# Fitting an antibody around an arginine on Lacal_2735

One arginine stood out on the helical surface of the target, a Lacal_2735 family protein from Gammaproteobacteria. Both chains of the starting antibody Fv converged on it, each supplying a salt bridge. All structures and outcomes here were computed, and none was confirmed by experiment.

Target sequence: MNHTHSGYVRIATITLLSVLSMFSFLKSNPTQKLKKQHSMLLEQAMQAQRRGDIRTYSRLTAEAEEIYTKIKNLSSE

Starting antibody: VH: QVQLVQSGAEVRKPGASTKVSCKASGYTLHLPYSHWVRQAPGQGLEWMGIISRSTGNPTYAQKLQGRVTMTRDTSTSTVYMELSSLRSEDTAVYYCARENVGLRYGPGALAYWGQGTLVTVSS VL: QSVLTQPSSVSGTPGQRVTISCSGSSSNIVILGVNWYQQLPGTAPKLLIYGDNKRPSGVPDRFSGSKSGTSASLAISGLQSEDEADYYCAATIINSDYLVFGGGTKLTVL

A model of the two together, with the target as the first chain:
Amino acid sequence: MNHTHSGYVRIATITLLSVLSMFSFLKSNPTQKLKKQHSMLLEQAMQAQRRGDIRTYSRLTAEAEEIYTKIKNLSSE
Amino acid sequence: QVQLVQSGAEVRKPGASTKVSCKASGYTLHLPYSHWVRQAPGQGLEWMGIISRSTGNPTYAQKLQGRVTMTRDTSTSTVYMELSSLRSEDTAVYYCARENVGLRYGPGALAYWGQGTLVTVSS
Amino acid sequence: QSVLTQPSSVSGTPGQRVTISCSGSSSNIVILGVNWYQQLPGTAPKLLIYGDNKRPSGVPDRFSGSKSGTSASLAISGLQSEDEADYYCAATIINSDYLVFGGGTKLTVL
């Protein structure tokens, strides 16, 4: 079965690409989720500010700062 | 170290359209609100509108409603302002700007500005 | 018709204190705070004061802001020749996305 030698090279290549692709997906996905969450919190805070709701603004900016810290920590790894 | 870099100067004829881009880097990538402000030669600052990067939803100055379109591309961290049916009075420097959110007071506090884009409308 | 009114020009000599007024047409215009911008010739505006009276990092404390009722004021003490610029007040109207600028004030240093 001469397919076996061609299969080894292709199998190893596919496996390596699959692992690299999975690693890139996992690393990218958590950071993008956090960035999206951060942006949504900031917008909610900015809308609260526009209606004069200082309590909600303060709470949401504090939550956004926690998310930003997580984003920074992932970037420094 | 935040930067807003705008597209280059343009010359257009009356009735044409112009589309100005503004690319953000650094901390401003996460700020949800971009504004566009223009300044005709020798004149003051005129607010044109705001766009949410999060939702893509714009609000336009009433004077410009129907002629202005603001969009964003989150993958390139770029916002766009397109103005159609150009007139000579649309000759101005066009600025993009971003709000600072870390400030407790002063919504619409535009802490970050692009370098400006001159759009000249002449026949 | 501007909802934030500024004088068109003010002048002073080096070392003086000058003020630039910004009058809102109603409390809704100014209640969320008044911001001030400095625009040097040929440059983009720079945020000078936010929330009526707060300075961003890097703005000297000789620049100060205040608000009483519907009127805001920018004060520049120890006036310097490099302060010659246009100055704009601005505000966000409460319960809206709308930002308004004053007409601007040209400061001349004699």
């Amino acid at each position: 079965m001469n397919h076996t030698h061609s299969g080894y090279v292709r199998i190893a290549t596919i496996t390596l690409l699959s692992v690299l692709s999975m690693f890139s997906f996992l690393k990218s996905n958590p950071t993008q989720k956090l960035k999206k969450q951060h942006s949504m919190l900031l917008e909610q805070a900015m809308q609260a500010q526009r209606r004069g709701d200082i309590r909600t603004y303060s709470r949401l900016t504090a939550e956004a700062e926690e998310i930003y810290t997580k984003i920074k920590n992932l970037s420094s790894e | 170290q935040v930067q807003l870099v705008q597209s280059g100067a343009e010359v257009r004829k009356p009735g044409a359209s112009t589309k100005v881009s503004c690319k953000a880097s650094g901390y401003t990538l996460h700020l949800p609100y971009s504004h566009w402000v223009r300044q005709a030669p020798g004149q003051g600052l005129e607010w044109m509108g705001i766009i949410s990067r999060s939702t893509g939803n714009p609000t336009y100055a009433q004077k410009l409603q129907g002629r202005v379109t603001m969009t964003r591309d989150t993958s390139t961290s770029t916002v766009y302002m397109e103005l159609s049916s150009l007139r000579s009075e649309d000759t101005a420097v066009y600025y993009c700007a971003r709000e600072n959110v870390g400030l407790r007071y002063g919504p619409g506090a535009l802490a970050y500005w692009g370098q400006g884009t001159l759009v000249t409308v002449s026949s | 018709q501007s909802v934030l009114t500024q004088p068109s020009s003010v002048s002073g000599t080096p070392g003086q204190r000058v003020t630039i007024s910004c009058s809102g047409s109603s409390s809704n215009i100014v209640i969320l705070g008044v911001n001030w911008y400095q625009q040097l010739p040929g440059t983009a505006p720079k945020l000078l004061i936010y929330g009526d009276n707060k300075r961003p990092s890097g703005v000297p404390d000789r620049f100060s802001g205040s608000k009483s009722g519907t009127s805001a004021s920018l004060a520049i003490s120890g006036l310097q020749s490099e302060d010659e610029a246009d100055y704009y007040c601005a505000a966000t109207i409460i319960n809206s996305d709308y930002l308004v600028f004053g007409g601007g004030t040209k400061l001349t240093v004699l």

H: and L: mark the antibody's heavy and light chains, numbered sequentially rather than by an antibody scheme. Target residues have no prefix. Each mutant was compared with its parent, the best design up to that point.

## Mutant 1

H:Tyr105Arg/H:Gly106Tyr/L:Ile94Val changed two CDR-H3 residues that grazed Gln49 and an isoleucine resting against Arg51. Introduced together, these substitutions gave a far weaker predicted affinity.

No reliable pose emerged. The loop may have needed glycine's flexibility, though that change was not tested alone.

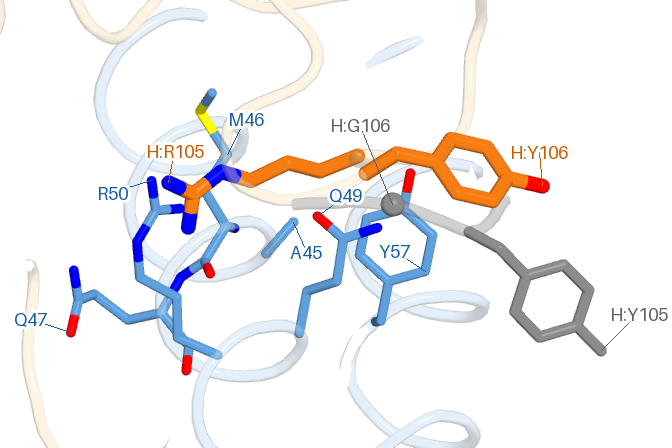
H:Tyr105Arg/H:Gly106Tyr laid onto the parent's pose near Gln49 and Arg50, with old side chains gray, new ones orange and target residues blue. Dashes in these pictures mark polar contacts in a single prediction; some don't hold up in repeat predictions, and the text doesn't count them.

## Mutant 2

In H:His30Ser/H:Arg104Leu/L:Ile94Gln, the histidine had lain against His38 and Tyr68, the arginine had hydrogen-bonded to Ser58, and the isoleucine had touched Arg51. Should the binder carry this set, the prediction ran, its affinity would fall.

H:Ser30 only skimmed Lys35 and Ser39, as H:Leu104 did Tyr57 and L:Gln94 did Arg50. Giving up packing and a hydrogen bond for so little probably explained the decline.

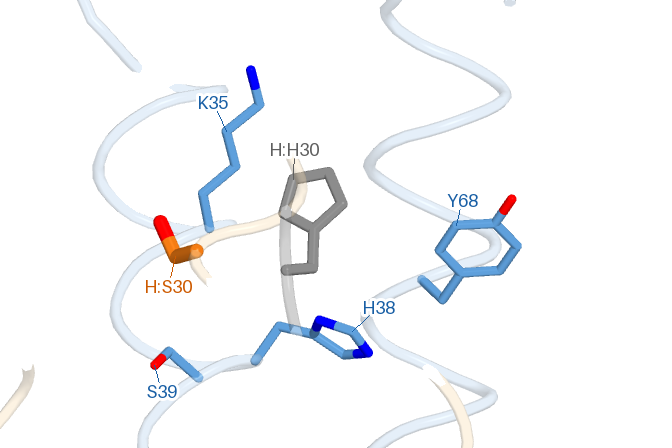
H:His30Ser beside Lys35, His38, Ser39 and Tyr68.

## Mutant 3

Next came H:Tyr33Ala/H:Ser54Tyr/H:Val101Tyr/L:Ile94Asp. H:Tyr33 had hydrogen-bonded to Glu43 and Gln47 while leaning on Met46 and Arg50, and H:Ser54 had bonded to Ser39 and Glu43. H:Val101 had met Leu42, Met46 and Tyr57, and L:Ile94 had met Arg51. As I read the prediction, this was a large loss for binding.

The antibody could not be placed with confidence. Removing the tyrosine was a plausible cause, since alanine offers neither a ring for packing nor a hydroxyl for bonding.

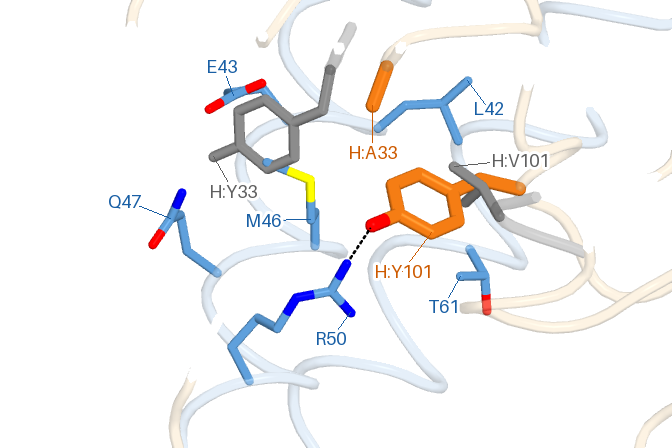
H:Val101Tyr and H:Tyr33Ala with Leu42, Glu43, Met46 and Arg50.

## Mutant 4

H:Ser52Lys/H:Leu103Gln/L:Leu32Gln/L:Ile94Ala replaced a serine bonded to Glu43, a leucine brushing Gln49 and Tyr57, and light-chain side chains packed against Arg50 and Arg51. Placed in the binder, they left predicted affinity about the same, and the parent was kept.

H:Gln103 hydrogen-bonded to Thr61 and the Ser58 backbone, and L:Gln32 to Gln49 and the Arg50 backbone. However, H:Lys52 found no stable partner, L:Ala94 hardly reached the target, and L:Asp97 lost its salt bridge to Arg50. Gains and losses apparently cancelled.

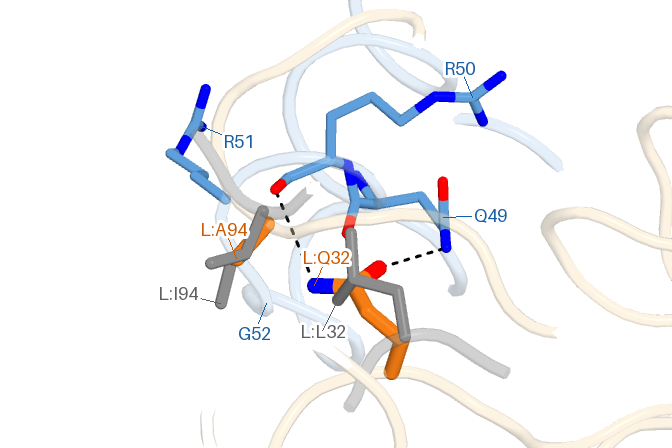
L:Leu32Gln/L:Ile94Ala beside Gln49, Arg50 and Arg51.

## Mutant 5

H:Ser52Ala/H:Ser54Asn/H:Glu99Asp altered both serines bonded to Glu43, plus the glutamate that touched Met46 and paired with Arg50. With these in place, affinity was expected to fall steeply.

There was no dependable pose to inspect. Aspartate keeps the charge but is one carbon shorter, so the salt bridge may have been strained just as the bonds to Glu43 were disturbed.

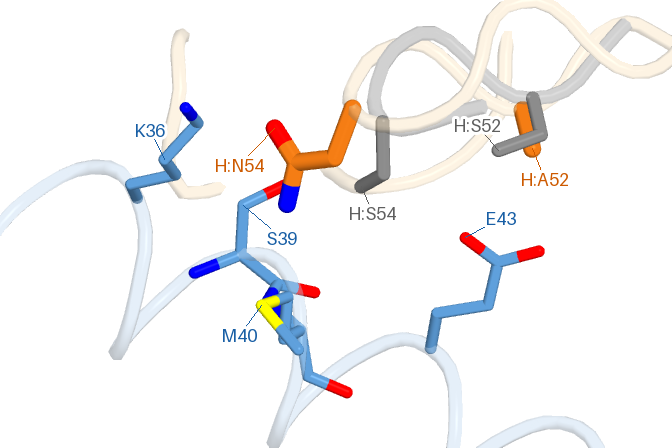
H:Ser52Ala/H:Ser54Asn laid onto the parent's pose near Ser39 and Glu43.

## Mutant 6

H:His30Tyr/H:Ser52Asn/L:Asn95Gly changed the histidine against His38 and Tyr68, a serine bonded to Glu43, and an asparagine joined to Arg50 by a backbone-to-backbone hydrogen bond. The way I saw it, this was a heavy loss for predicted binding.

The modelled complex was too uncertain to show why. Glycine can make the same backbone bond, but might have loosened the loop presenting it.

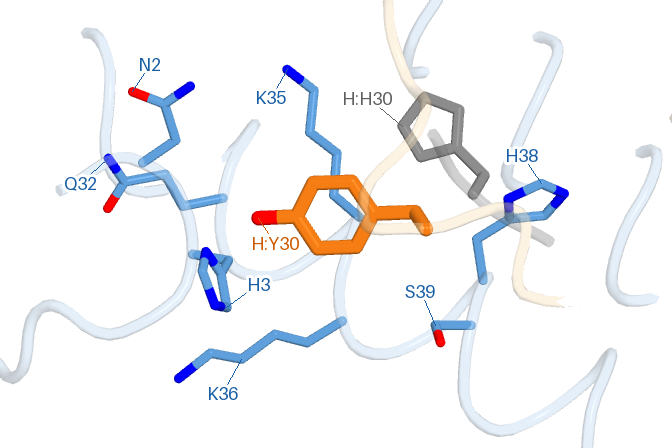
H:His30Tyr with Lys35, His38 and Ser39.

## Mutant 7

In H:Pro32Ala/H:Gly102Leu/H:Leu103Glu, the proline had sat on Leu42 and Met46, while the other two residues had just reached Tyr57. Once introduced, the trio severely compromised computed affinity.

No convincing pose remained. Trimming a nonpolar contact while adding a charge nearby may have suited this greasy patch poorly.

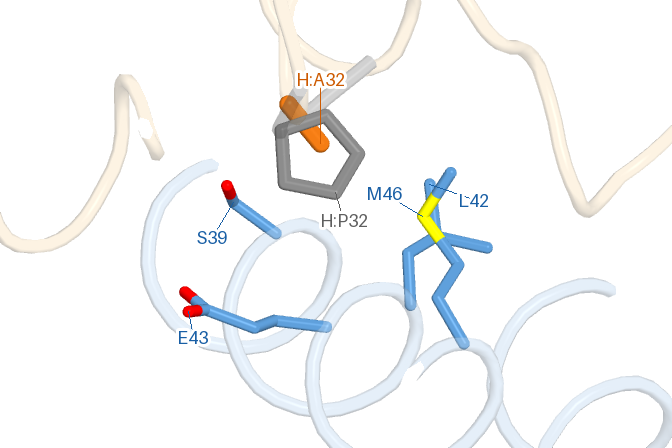
H:Pro32Ala laid onto the parent's pose near Leu42 and Met46.

## Mutant 8

H:Tyr27Val/H:His35Leu/H:Leu103Val replaced a ring lying against Tyr68, a histidine at the fringe of Arg50, and the leucine brushing Gln49 and Tyr57. Were the binder to carry all three, its affinity would drop sharply, according to the prediction.

Its placement became uncertain, which these modest contacts did not readily explain.

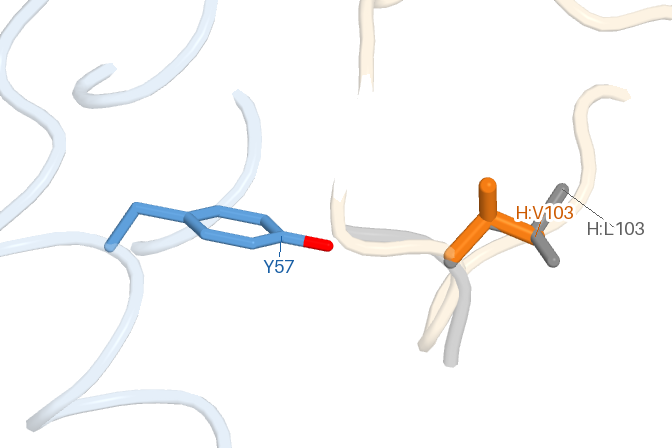
H:Leu103Val with Tyr57.

## Mutant 9

H:Tyr27Phe/H:Gly102Asn/L:Asp97Tyr changed the ring on Tyr68, the glycine near Tyr57, and the aspartate that hydrogen-bonded to Gln47 and formed a salt bridge with Arg50. To my eye, this was a gain for modelled binding, and it became the parent.

L:Tyr97 kept the bond to Gln47 and packed against Arg50. An aromatic ring can make a good partner for arginine's flat, charged head, perhaps especially when H:Glu99 already supplies a countercharge. Neither H:Phe27 nor H:Asn102 held a lasting contact, but CDR-H1 gained interactions with Lys35, His38 and Ser39, so the tyrosine could not take sole credit. L:Ile94 let go of Arg51.

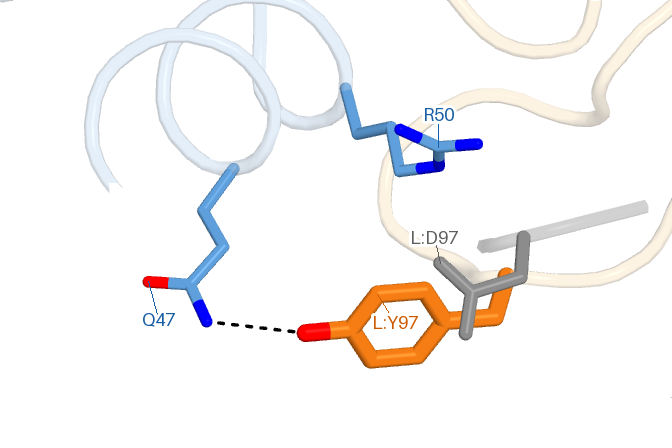
L:Asp97Tyr beside Gln47 and Arg50.

## Mutant 10

H:Thr55Gly/H:Leu103Tyr/H:Pro107Ile followed. In the new parent, H:Thr55 grazed Glu43 and H:Pro107 rested on Gln49 and Arg50, while H:Leu103 nestled against Leu42, Met46 and Tyr57, its backbone bonded to Gln49. Built into the binder, the set gave a much lower predicted affinity.

No trustworthy pose was found. A bulkier ring and the loss of proline's constraint could each have reshaped CDR-H3.

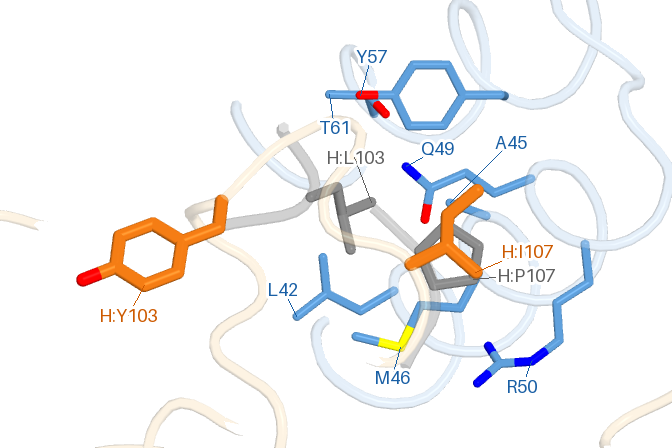
H:Leu103Tyr/H:Pro107Ile laid onto the parent's pose near Met46, Gln49, Arg50 and Tyr57.

## Mutant 11

H:Pro32Ile/H:Ser54His/H:Leu103Gly/L:Ile29Val changed that same leucine, the proline on Leu42, Glu43 and Met46, a serine bonded to Glu43, and a light-chain residue with no regular contact. Should the binder carry these four, its affinity was predicted to rise. This mutant became the parent.

H:Ile32 covered Ser39, Leu42 and Met46. H:His54 hydrogen-bonded to Ser39 and lay against it, Met40 and Glu43. Neither H:Gly103 nor L:Val29 engaged the target consistently. Broader packing along the helix may have outweighed the leucine's lost contacts.

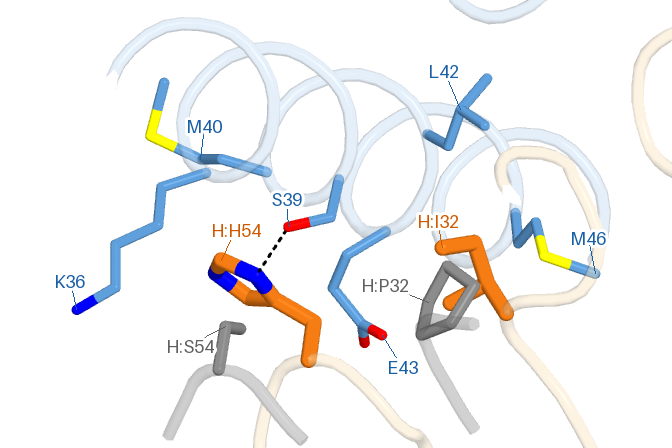
H:Pro32Ile/H:Ser54His with Ser39, Met40, Leu42, Glu43 and Met46.

## Mutant 12

In H:Leu29Asn/H:Tyr33Gln/H:Arg53Asn/L:Ile94Asp, the leucine had touched Lys35, Tyr68 and Ile71, and the tyrosine had bonded to Glu43 while covering Met46 and Arg50. The arginine had skimmed Ser39, and the isoleucine was back against Arg51. I took the result as a major loss for predicted binding.

The pose was unresolved. Swapping three packing side chains for polar ones probably removed too much nonpolar surface.

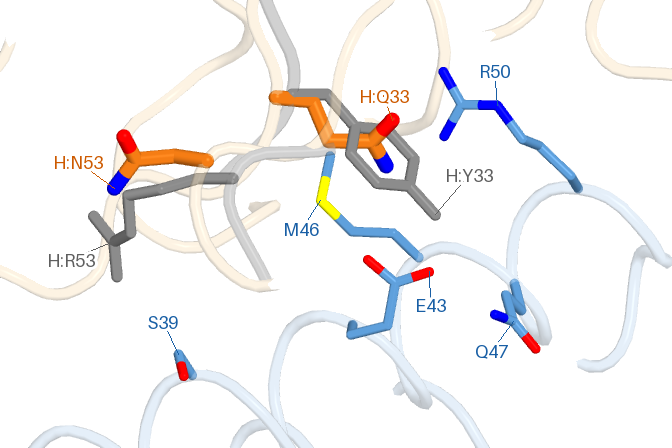
H:Tyr33Gln/H:Arg53Asn laid onto the parent's pose near Ser39, Glu43, Met46 and Arg50.

## Mutant 13

H:Phe27Tyr/H:Asn100Ser restored the hydroxyl to a ring that now lay against Tyr68, and shortened a residue with no stable target contact. Introduced into the binder, the pair improved computed affinity and was carried forward.

Neither new residue held on to the target. Instead, H:Asn102 gained packing against Leu42 and a backbone hydrogen bond to Tyr57, and the H:Gly103 backbone bonded to Gln49, while some packing on Ile71 and Glu43 disappeared. The benefit may have been indirect, through a better-seated CDR-H3.

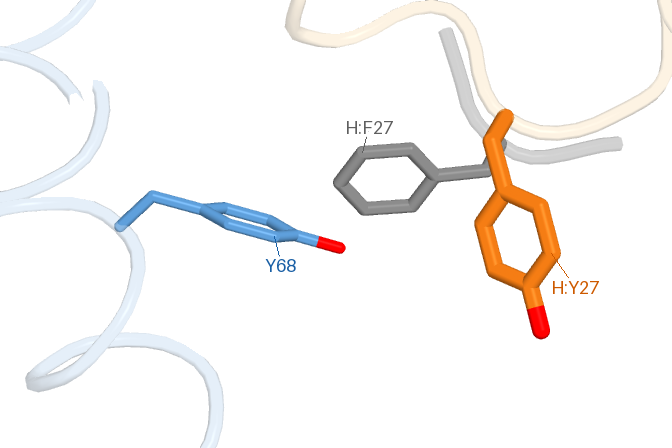
H:Phe27Tyr with Tyr68.

## Mutant 14

H:Tyr33Arg/H:Arg53Lys replaced the tyrosine spanning Glu43, Met46 and Arg50, and the arginine at the edge of Ser39. If the binder carried both, its affinity was expected to plunge.

No credible pose survived. Arginine could in principle pair with Glu43, but here it removed a ring and brought positive charge toward Arg50, a likelier culprit than the conservative lysine swap.

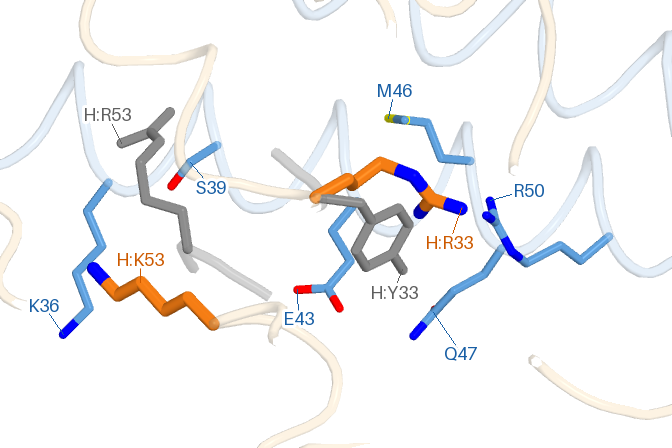
H:Tyr33Arg/H:Arg53Lys laid onto the parent's pose near Ser39, Glu43 and Arg50.

## Mutant 15

H:Ser52Gly/H:Thr55Ile/L:Ser96Gln changed a serine bonded to Glu43, a threonine grazing that glutamate, and a serine just reaching Arg50. In my reading, this was a large loss for predicted binding.

H:Ile55 packed against Met40, Glu43 and Gln44, and the CDR-H2 backbone made new hydrogen bonds to Glu43. Yet H:Gly52 and H:Tyr33 no longer bonded to that glutamate, and L:Gln96 remained peripheral. The new contacts seemingly could not replace the original arrangement.

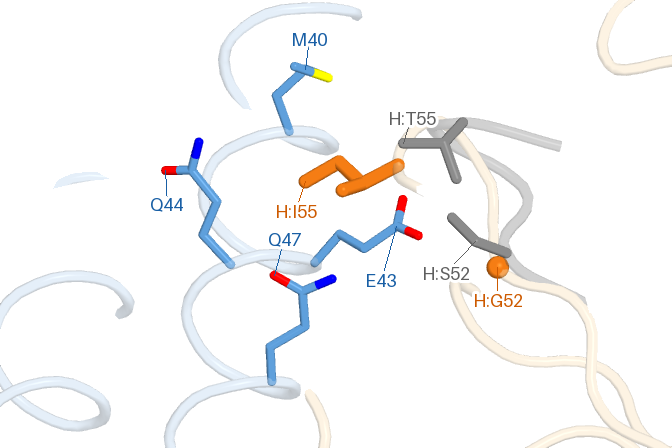
H:Ser52Gly/H:Thr55Ile near Met40, Glu43 and Gln44, with the parent laid onto the new pose.

## What the target wanted

Mutant 13 was the best design overall, with a confidently modelled interface and far better predicted binding than the start. Since H:Tyr27 had been restored, its net substitutions were H:Pro32Ile/H:Ser54His/H:Asn100Ser/H:Gly102Asn/H:Leu103Gly/L:Ile29Val/L:Asp97Tyr.

Final antibody: VH: QVQLVQSGAEVRKPGASTKVSCKASGYTLHLIYSHWVRQAPGQGLEWMGIISRHTGNPTYAQKLQGRVTMTRDTSTSTVYMELSSLRSEDTAVYYCARESVNGRYGPGALAYWGQGTLVTVSS VL: QSVLTQPSSVSGTPGQRVTISCSGSSSNVVILGVNWYQQLPGTAPKLLIYGDNKRPSGVPDRFSGSKSGTSASLAISGLQSEDEADYYCAATIINSYYLVFGGGTKLTVL

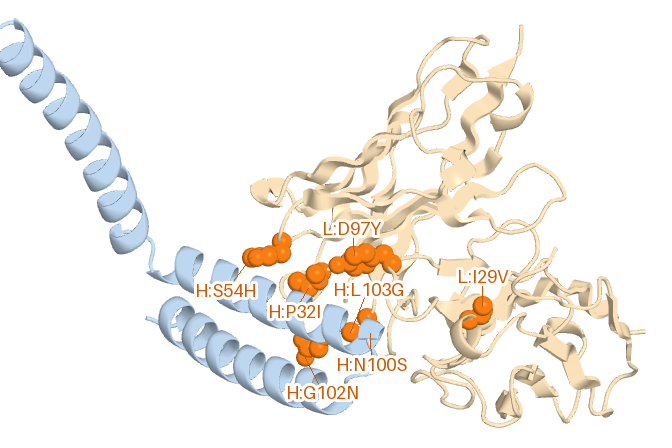
The whole final complex, with the target pale blue, the binder pale orange and side chains that differ from the start as orange spheres.

Substitutions always came in groups, so preferences at single positions remained inferences. Around Arg50, the predictions favored one acid, H:Glu99, accompanied by the aromatic rings of H:Tyr33 and L:Tyr97, nonpolar packing from H:Pro107 and L:Leu32, and a backbone bond from L:Asn95.

Along the helix, they favored hydrophobic H:Ile32 over Leu42 and Met46, hydroxyls from H:Tyr33 and H:Ser52 at Glu43, and a hydrogen-bonding ring, H:His54, at Ser39 and Met40. H:Leu29 and H:His30 covered Tyr68, while a CDR-H3 with compact residues at H:Asn102 and H:Gly103 offered its backbone to Tyr57 and Gln49.

The predictions argued most consistently against replacing H:Tyr33, as every mutant that did so fared far worse. Changing H:Ser52 was tolerated only once, alongside new hydrogen bonds elsewhere. Shortening H:Glu99 or stripping several packing side chains without compensation also looked risky.